Researcher: The target is a replication protein from Actinomycetota, possibly a single domain of it: MTSLVWSRPVISRSIHTNILRTLRVDGRRHPCHDGPMADVVDVNRDHRLDFAELLAAPGVEEHCELRSTFGFMAYHGGALEEMTDVIARHAAEQAGASYYGVHQPRGMRNHISSTRVRPEESERLAAYLGHVHVVVTVHGFGRRGLFASLLLGGRNRLLADHVASHLRPSLPAYDVVTELDRIPSELRGQHPLNPVNLPRGGGVQIELPPRVRGSSPLWWDWEGGLTPHTEALVAALADAAMAWSD

The starting design is a 66-residue minibinder: MKLTKTEEKDLLEEFLYESRGNFTEKELAEFLYKRIGGVPESVVKRLMKILEKVVEKHDLSDYFKD

Predicted structure:
């Protein structure tokens, strides 16, 4: 039996912590070094970009591909919800489904809540939402105790059950949750202004933990490409889209 | 006590959530003691290297949004 070892203390290393502490500093003071600081870059604490302003920001990419009337959508692409736009795009391409995505460049983390992603602020989004009958919106989340759970919100409960029926056999290591009362309330995708609910048939908001997106300790030494779990996710989403009948 | 590969990764994932990506080797050792009674120091060091690679490859703040 090996003794419990309280190893010598390791110096805490945290450039990450310093960034978080800076972001958590009370926004009433903004001692940034460059200029009059309060008006633009204050890390989303006091100034939040409207959707149109986000889309106009340098390096932000808006993508729209109109194909079938089944859609995949991800508007938190980039570092905000890593891989979500890649997953949505791959599933759409494989299924011949429509795709809408917003990707923020490296270093940008302008979170915009779903209810502020407005079709009146983007012609491409309006065209997309008018084209698709149903949509699967792809998001990332992280919650202790839920690192192997896929959460399926949105108002279209028949589509949620349909998507889950494809996910479960392909992703046996995960708990695919369709019951809204088992989903944290803020992740349920029930708001009428949420883009997932704007198509005439509504949709499913899928919340993906880091593990299935390739960003967890399970994949610490994975090199290149999508992990097997991400590949299985994409294929199951595509199969669900191809099998869905309005 | 010997961890399976899956058990190791599950514990590391829980530790990342608890620490929000800000951790020391001592904190990892304390976490492992609390959860499973501890492991050899060499195992703690190996698990630390795994966590350091994950933190280097990914910005974990996007997984732990408030």
């Amino acid at each position: 039996m090996t003794s419990l070892v309280w190893s010598r203390p390791v110096i805490s290393r945290s450039i990450h912590t310093n960034i978080l502490r800076t972001l958590r500093v009370d926004g009433r003071r903004h001692p940034c070094h460059d200029g009059p600081m309060a008006d633009v870059v204050d890390v989303n604490r006091d100034h939040r970009l409207d959707f149109a302003e986000l889309l106009a920001a340098p390096g932000v990419e808006e993508h729209c591909e109109l194909r079938s009337t089944f859609g995949f959508m991800a508007y938190h692409g980039g570092a905000l919800e890593e891989m979500t736009d890649v997953i949505a795009r791959h599933a759409a391409e494989q299924a011949g489904a429509s795709y809408y995505g917003v990707h923020q460049p490296r270093g940008m983390r302008n979170h915009i809540s779903s209810t502020r992603v407005r079709p009146e602020e983007s012609e491409r989004l309006a065209a997309y939402l008018g084209h698709v009958h149903v949509v699967v919106t792809v998001h990332g989340f992280g919650r202790r105790g839920l690192f192997a759970s896929l959460l399926l919100g949105g108002r279209n409960r028949l589509l949620a059950d349909h998507v889950a029926s494809h996910l479960r056999p392909s992703l046996p290591a995960y708990d695919v949750v369709t019951e809204l009362d088992r989903i944290p309330s803020e992740l349920r995708g029930q708001h009428p202004l949420n883009p997932v609910n704007l198509p005439r048939g509504g949709g499913v908001q899928i919340e993906l933990p880091p593990r299935v997106r390739g960003s967890s300790p399970l994949w610490w030494d994975w090199e290149g490409g999508l992990t097997p779990h991400t590949e299985a996710l994409v294929a199951a989403l595509a199969d669900a889209a191809m099998a869905w009948s309005d | 006590m010997k961890l399976t590969k899956t058990e190791e990764k599950d514990l590391l994932e829980e530790f990342l959530y608890e620490s929000r990506g800000n951790f020391t080797e001592k904190e990892l050792a304390e976490f492992l003691y609390k959860r499973i009674g501890g492991v050899p120091e060499s195992v703690v060091k190996r698990l630390m290297k795994i966590l350091e690679k994950v933190v280097e490859k990914h910005d974990l703040s996007d997984y732990f949004k408030d």

Where does it sit?

Modeller: Binder helix 1 lies against target F147, P217 and L218, forming salt bridges with R144 and R211. Helix 3 rests on target S216, P217 and W220, and the binder's remaining stretch reaches E81, E82, R109 and P210. All structures and outcomes here are computed, not measured.

Researcher: Which binds more tightly, the starting design or one with G38E, E52A and D59N?

Modeller: The edited design, by prediction. The pose shifts, and binder loop residue 59 trades a salt bridge with target R109 for hydrogen bonds to E82 and the A79 backbone, while binder H58 loses its bond to E82. A neutral amide plausibly suits that acidic neighbour. Positions 38 and 52 make no steady contact, but no edit can take sole credit. All three carry forward into the running best.

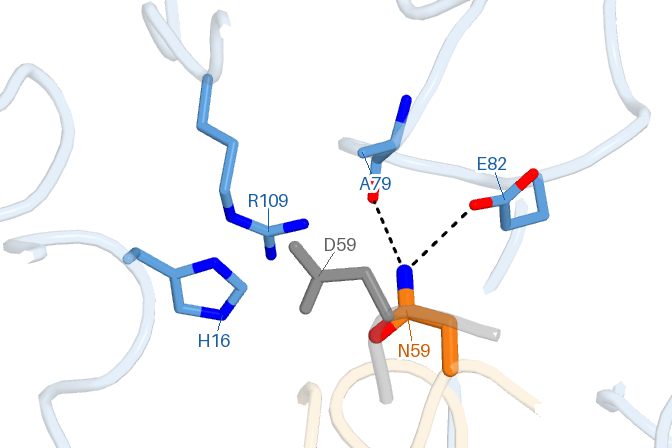
D59N near target A79, E82 and R109, with the old side chain gray, the new one orange and target residues blue. Each close-up shows one of several predicted models, with close polar atoms joined by dashes; the description keeps to bonds found in a majority of the models.

Researcher: L12R, N22T and D62E: good idea or bad?

Modeller: Bad; predicted binding drops sharply, and no reliable pose emerges. Binder L12 packs on target P217, and D62, in helix 4, pairs with target R213; N22 has no steady contact. Charging a hydrophobic contact or lengthening the acid could each hurt.

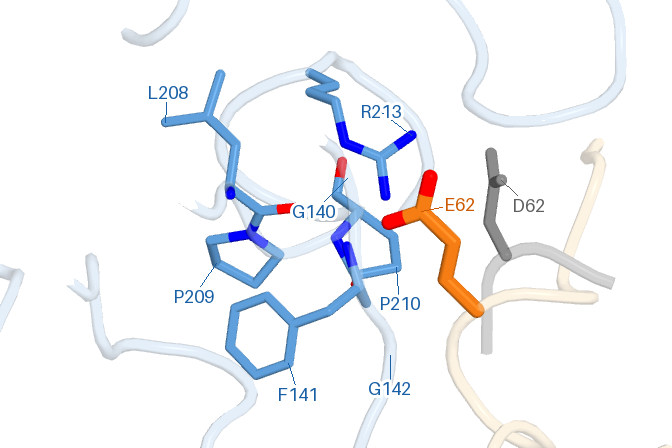
D62E near target P210 and R213.

Researcher: What happens with K9A and S61A?

Modeller: Predicted binding deteriorates greatly, leaving the pose uncertain. Binder K9 lies against target P217, L218 and W220, and S61 hydrogen-bonds to target R109. Alanine has neither the reach nor the hydroxyl, but the two effects can't be separated.

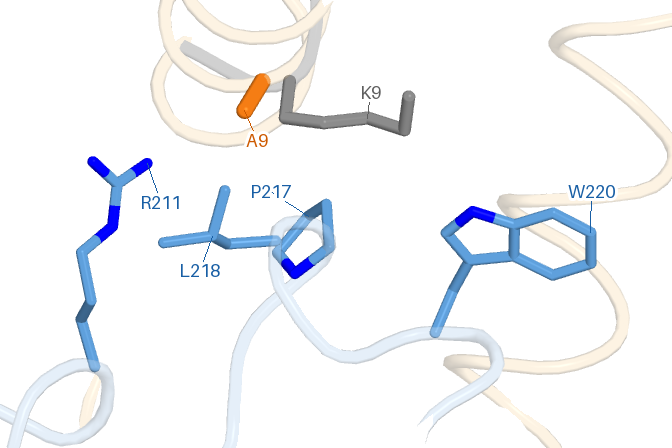
K9A near target P217, L218 and W220.

Researcher: Do E18L and D62M affect binding?

Modeller: They seem to: predicted binding weakens greatly. In a shifted pose, binder L18 still touches target R144 but cannot form a salt bridge. M62 loses the bridge to target R213 and only grazes L80, E81 and G140. These arginines probably favor acidic partners.

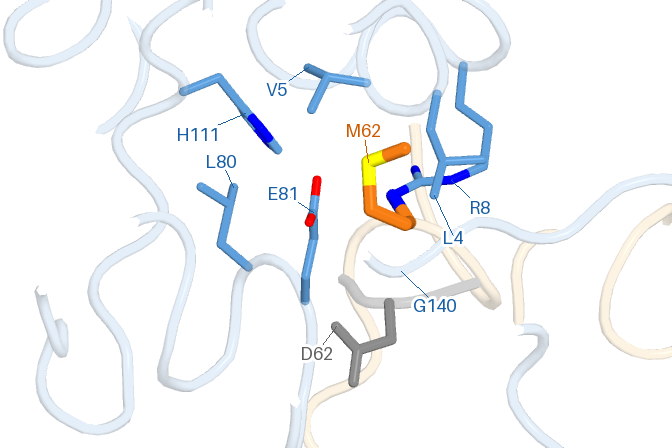
D62M near target L80, E81 and G140.

Researcher: How would you categorise K9H with K57R?

Modeller: Affinity-reducing, in the prediction. Binder H9 keeps target P217 and L218 but loses W220. In helix 3, binder K57 hydrogen-bonds to the target backbone at W219 and W222, whereas R57 bonds at W220. The pose shifts and other contacts come and go, obscuring the cause.

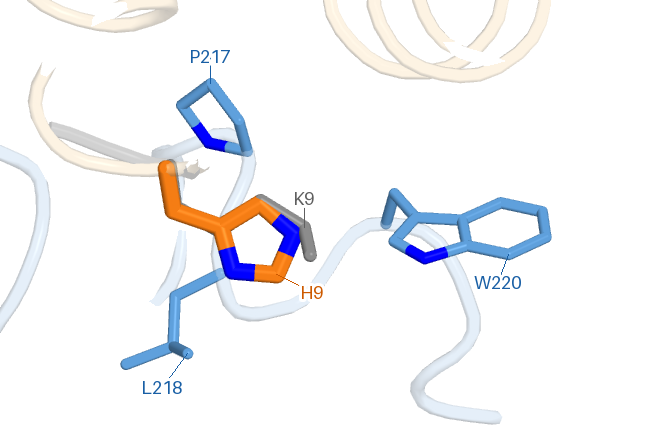
K9H near target P217, L218 and W220.

Researcher: Say we engineer in L12M and V54T. Gain or loss?

Modeller: A large predicted loss, with no trustworthy pose. Binder L12 and V54 both touch target P217, and V54 also meets S216 and W220. Threonine brings a hydroxyl to a largely nonpolar patch, and methionine is more flexible than leucine; either might loosen the fit.

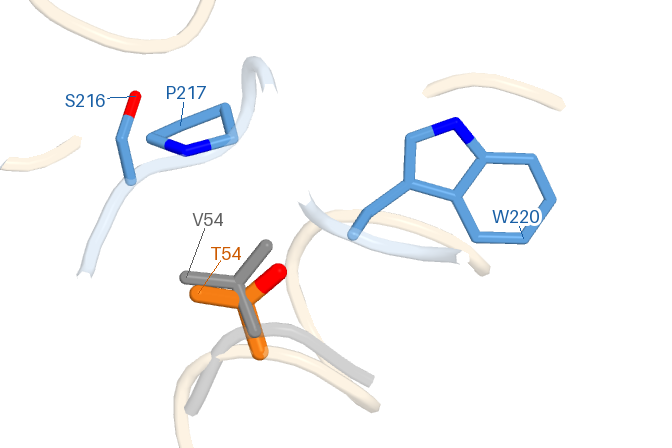
V54T near target S216, P217 and W220.

Researcher: Compare N59L plus Y63A with the running best. Which is tighter?

Modeller: The running best is predicted far tighter; the variant can't be placed reliably. Leucine cannot make binder N59's side-chain hydrogen bonds. Alanine removes binder Y63's ring, which rests on target P210 and S215, and its hydroxyl, which can bond to the S215 backbone.

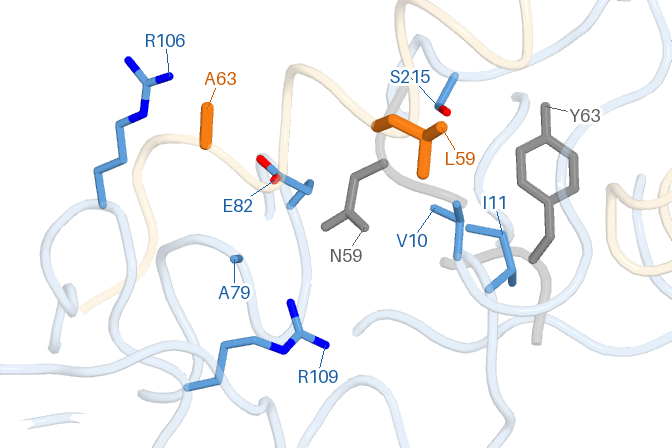
Y63A and N59L near target A79, E82 and S215.

Researcher: Is K9A with D10E a good idea?

Modeller: No, predicted binding falls steeply and the pose is unresolved. Besides shortening binder K9, this lengthens D10, which touches target F147 and pairs with R211. The charge stays, so geometry might matter, though D10E isn't isolated.

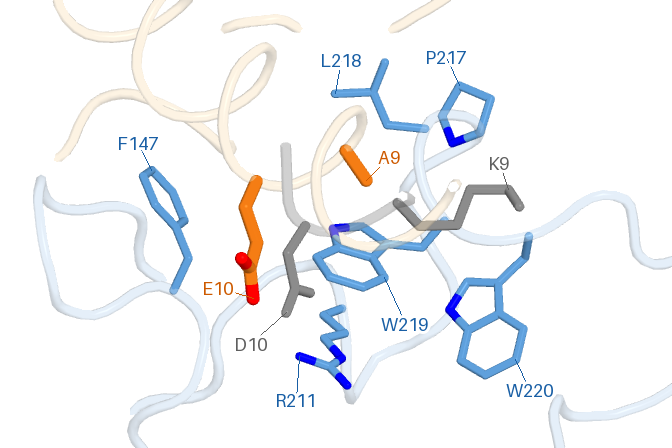
D10E and K9A near target F147, R211 and L218.

Researcher: What becomes of binding with K57Y, S61Y and Y63L?

Modeller: It is predicted to deteriorate badly, in a different pose. Binder Y57 now hydrogen-bonds to target E82 and S215, Y61 loses the bond to target R109, and L63 leaves target P210 and S215 for V41. The new contacts apparently don't repay those lost.

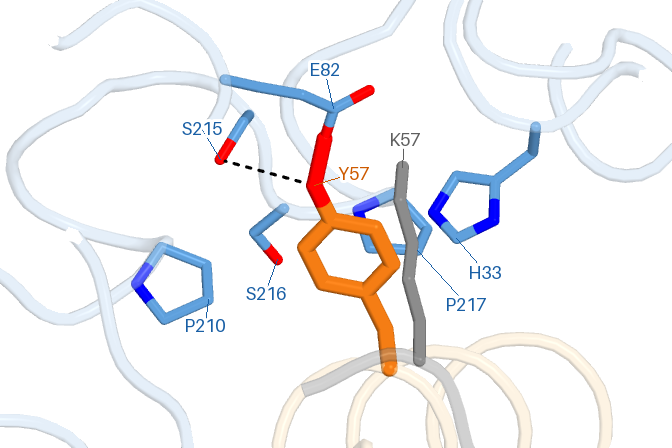
K57Y near target E82, P210, S215 and P217.

Researcher: Tell me whether R20G, D62G and K65I matter.

Modeller: Together they seem to: modelled binding is much weaker, with no dependable pose. Binder D62 and K65 pair with target R213 and E81 respectively, and both charges disappear. Binder R20 has no steady contact, though added glycines may also loosen the fold.

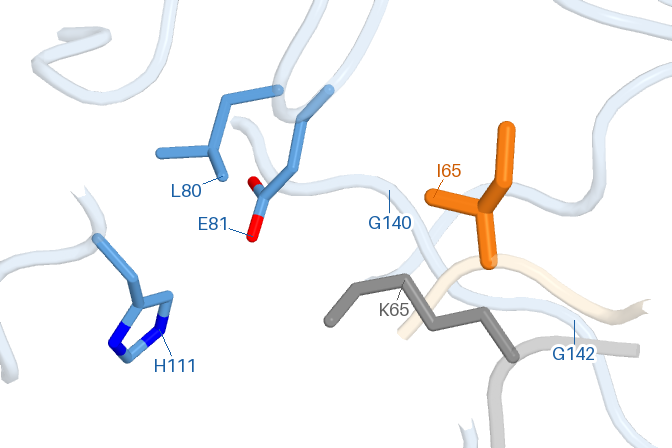
K65I near target E81 and G142.

Researcher: Do H58F and S61A enhance or reduce affinity?

Modeller: They strongly reduce predicted affinity. The binder docks differently, with loop residue 58 leaving target S215 for P217 and W220, and A61 losing the bond to target R109. Phenylalanine may be drawn to that hydrophobic patch at the original arrangement's expense.

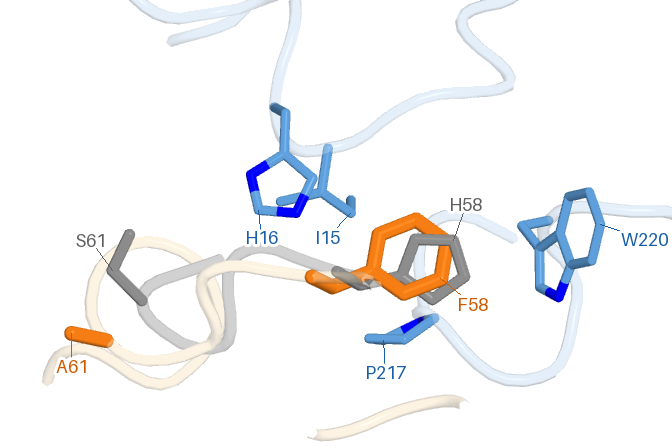
H58F and S61A near target P217 and W220.

Researcher: Suppose we introduce E13R and S19R. Gain or loss?

Modeller: A heavy computed loss, without a credible pose. Binder E13 packs against target F147 and P217, hydrogen-bonds to S216 and pairs with R211. Arginine there would probably repel R211. Binder S19, also in helix 1, has no steady contact.

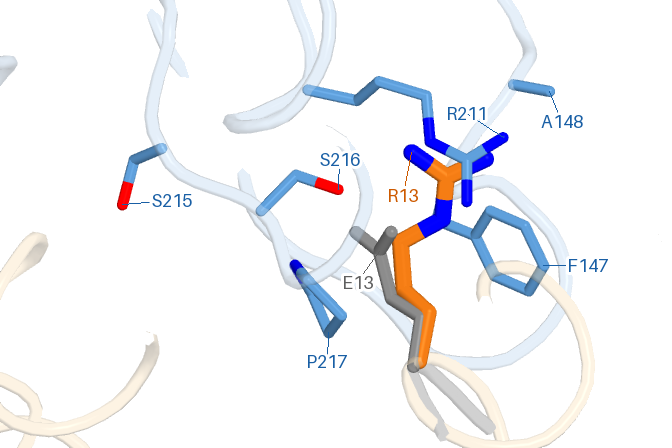
E13R near target F147, R211, S216 and P217.

Researcher: Which binds better, the running best or a design with N22E, V54W and N59K?

Modeller: The running best, by a wide predicted margin; the variant's placement is uncertain. Tryptophan may crowd binder V54's spot against target P217 and W220, and lysine may overshoot N59's hydrogen-bond partners. Binder N22 has no steady contact to lose.

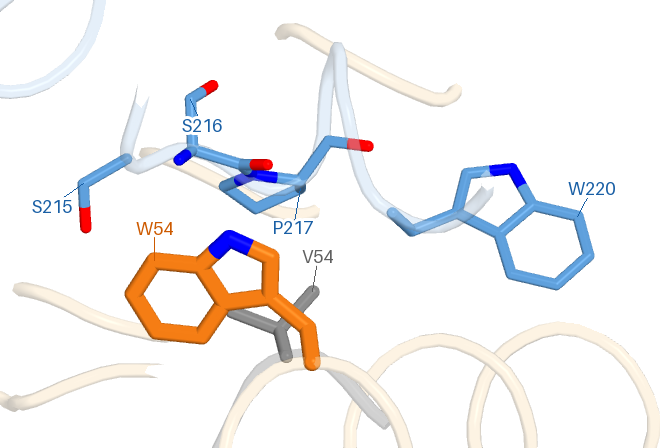
V54W near target S216, P217 and W220.

Researcher: R20V with N59K: good or bad?

Modeller: Bad; expected binding plunges, and no convincing pose appears. Of these binder residues, only N59 steadily touches the target. Lysine could attract target E82, but perhaps fits poorly or repels nearby R109. R20V might also disturb its loop.

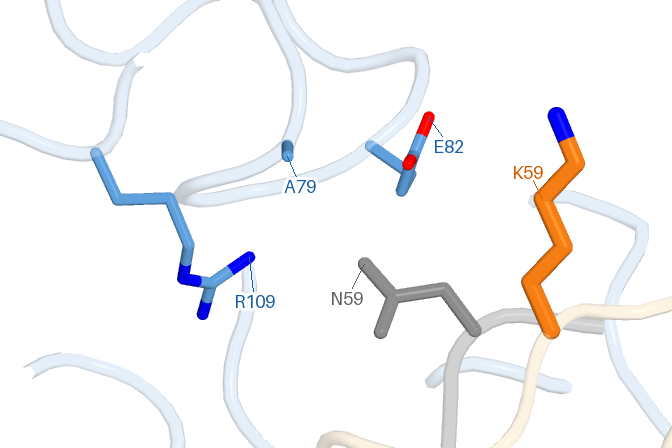
N59K near target A79, E82 and R109.

Researcher: What happens when the binder carries L12E and L51K?

Modeller: Modelled binding worsens greatly, with no settled pose. Binder L12's contact with target P217 probably suits leucine better than a charged group. Binder L51, in helix 3, makes no steady target contact, so any harm there may come through the fold.

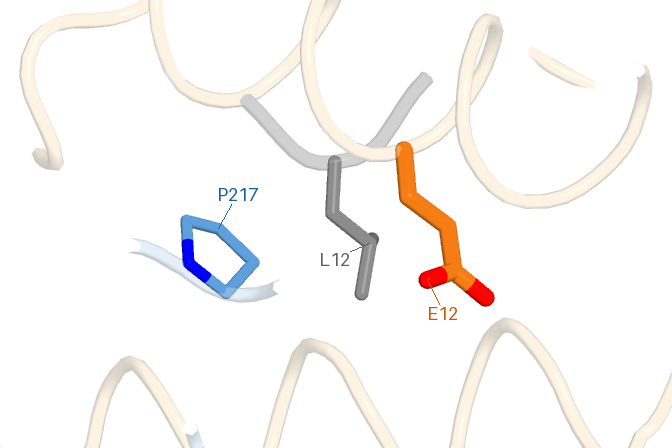
L12E near target P217.

Researcher: Does N59Y with D62S change anything?

Modeller: It seems to: predicted binding is far weaker and the pose unreliable. Tyrosine may be too bulky for binder N59's place beside target A79 and E82, and serine cannot keep binder D62's salt bridge to target R213.

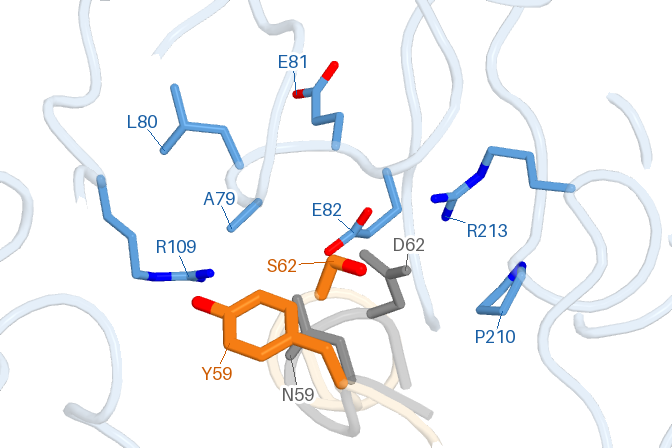
D62S and N59Y near target A79, E82 and R213.

Researcher: How would you classify K9A with L60I?

Modeller: Affinity-enhancing, as predicted. Binder A9 retains only target L218, and position 60, in helix 4, has no steady contact before or after. The pose shifts: binder E13 gains packing on target S216, E14 bonds to the G145 backbone, and I50 reaches P217. Meanwhile binder D10 leaves target F147, and V54 leaves S216 and W220.

K9A fared badly alongside S61A or D10E, so its partner edit evidently matters. L60I may adjust the binder's internal packing, but it isn't tested alone. Both edits join the running best.

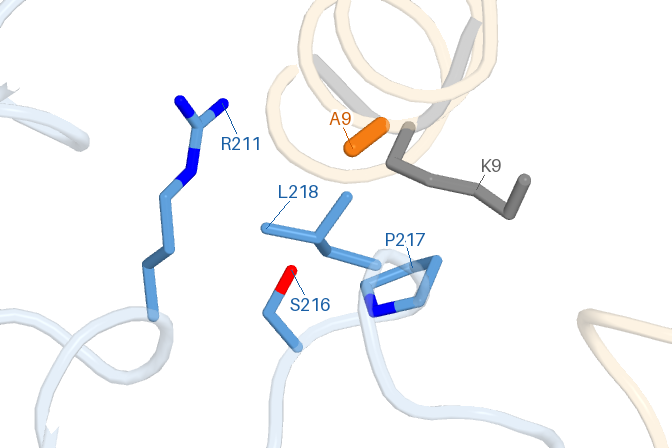
K9A near target P217 and L218.

Researcher: Say we add E13D and E41R. Gain or loss?

Modeller: A large predicted loss, in a different pose. Binder D13 keeps target F147 and the hydrogen bond to S216, but loses P217 and the R211 salt bridge. Position 41, in helix 3, has no steady contact either way. Taken with E13R, this suggests position 13 needs both glutamate's charge and its reach.

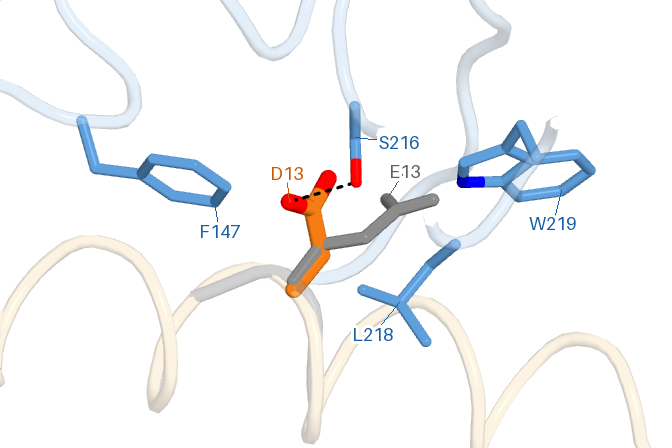
E13D near target F147 and S216.

Researcher: Which design is best overall?

Modeller: The one carrying K9A, G38E, E52A, D59N and L60I. It is predicted to bind far better than the start, with a confidently modelled interface: MKLTKTEEADLLEEFLYESRGNFTEKELAEFLYKRIGEVPESVVKRLMKILAKVVEKHNISDYFKD

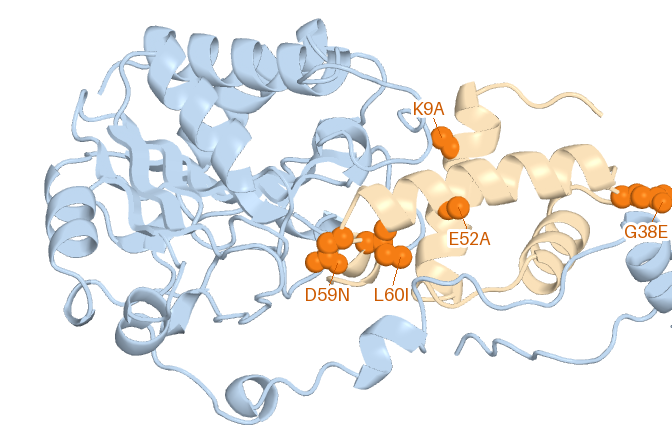
The final complex, with the target pale blue, the binder pale orange and side chains that differ from the start as orange spheres.

Researcher: So what does this target want from a binder?

Modeller: The predictions favor nonpolar side chains around target P217 and W220, supplied by binder L12, L16, I50 and V54, and tyrosines at binder 17 and 63 against target F147. They favor acids facing the target's arginines: D10 and E13 at R211, E18 at R144, D62 at R213 and D66 at R143. Binder K65 complements target E81, K57 bonds to the W222 backbone, and a compact amide at binder 59 suits the A79 backbone. Binder position 9 can be small in the right context.

They disfavor charge at binder 12, polarity or bulk at 54, reversing or shortening E13, and replacing N59, S61, D62 or Y63. Because every design combines edits, these preferences remain inferences.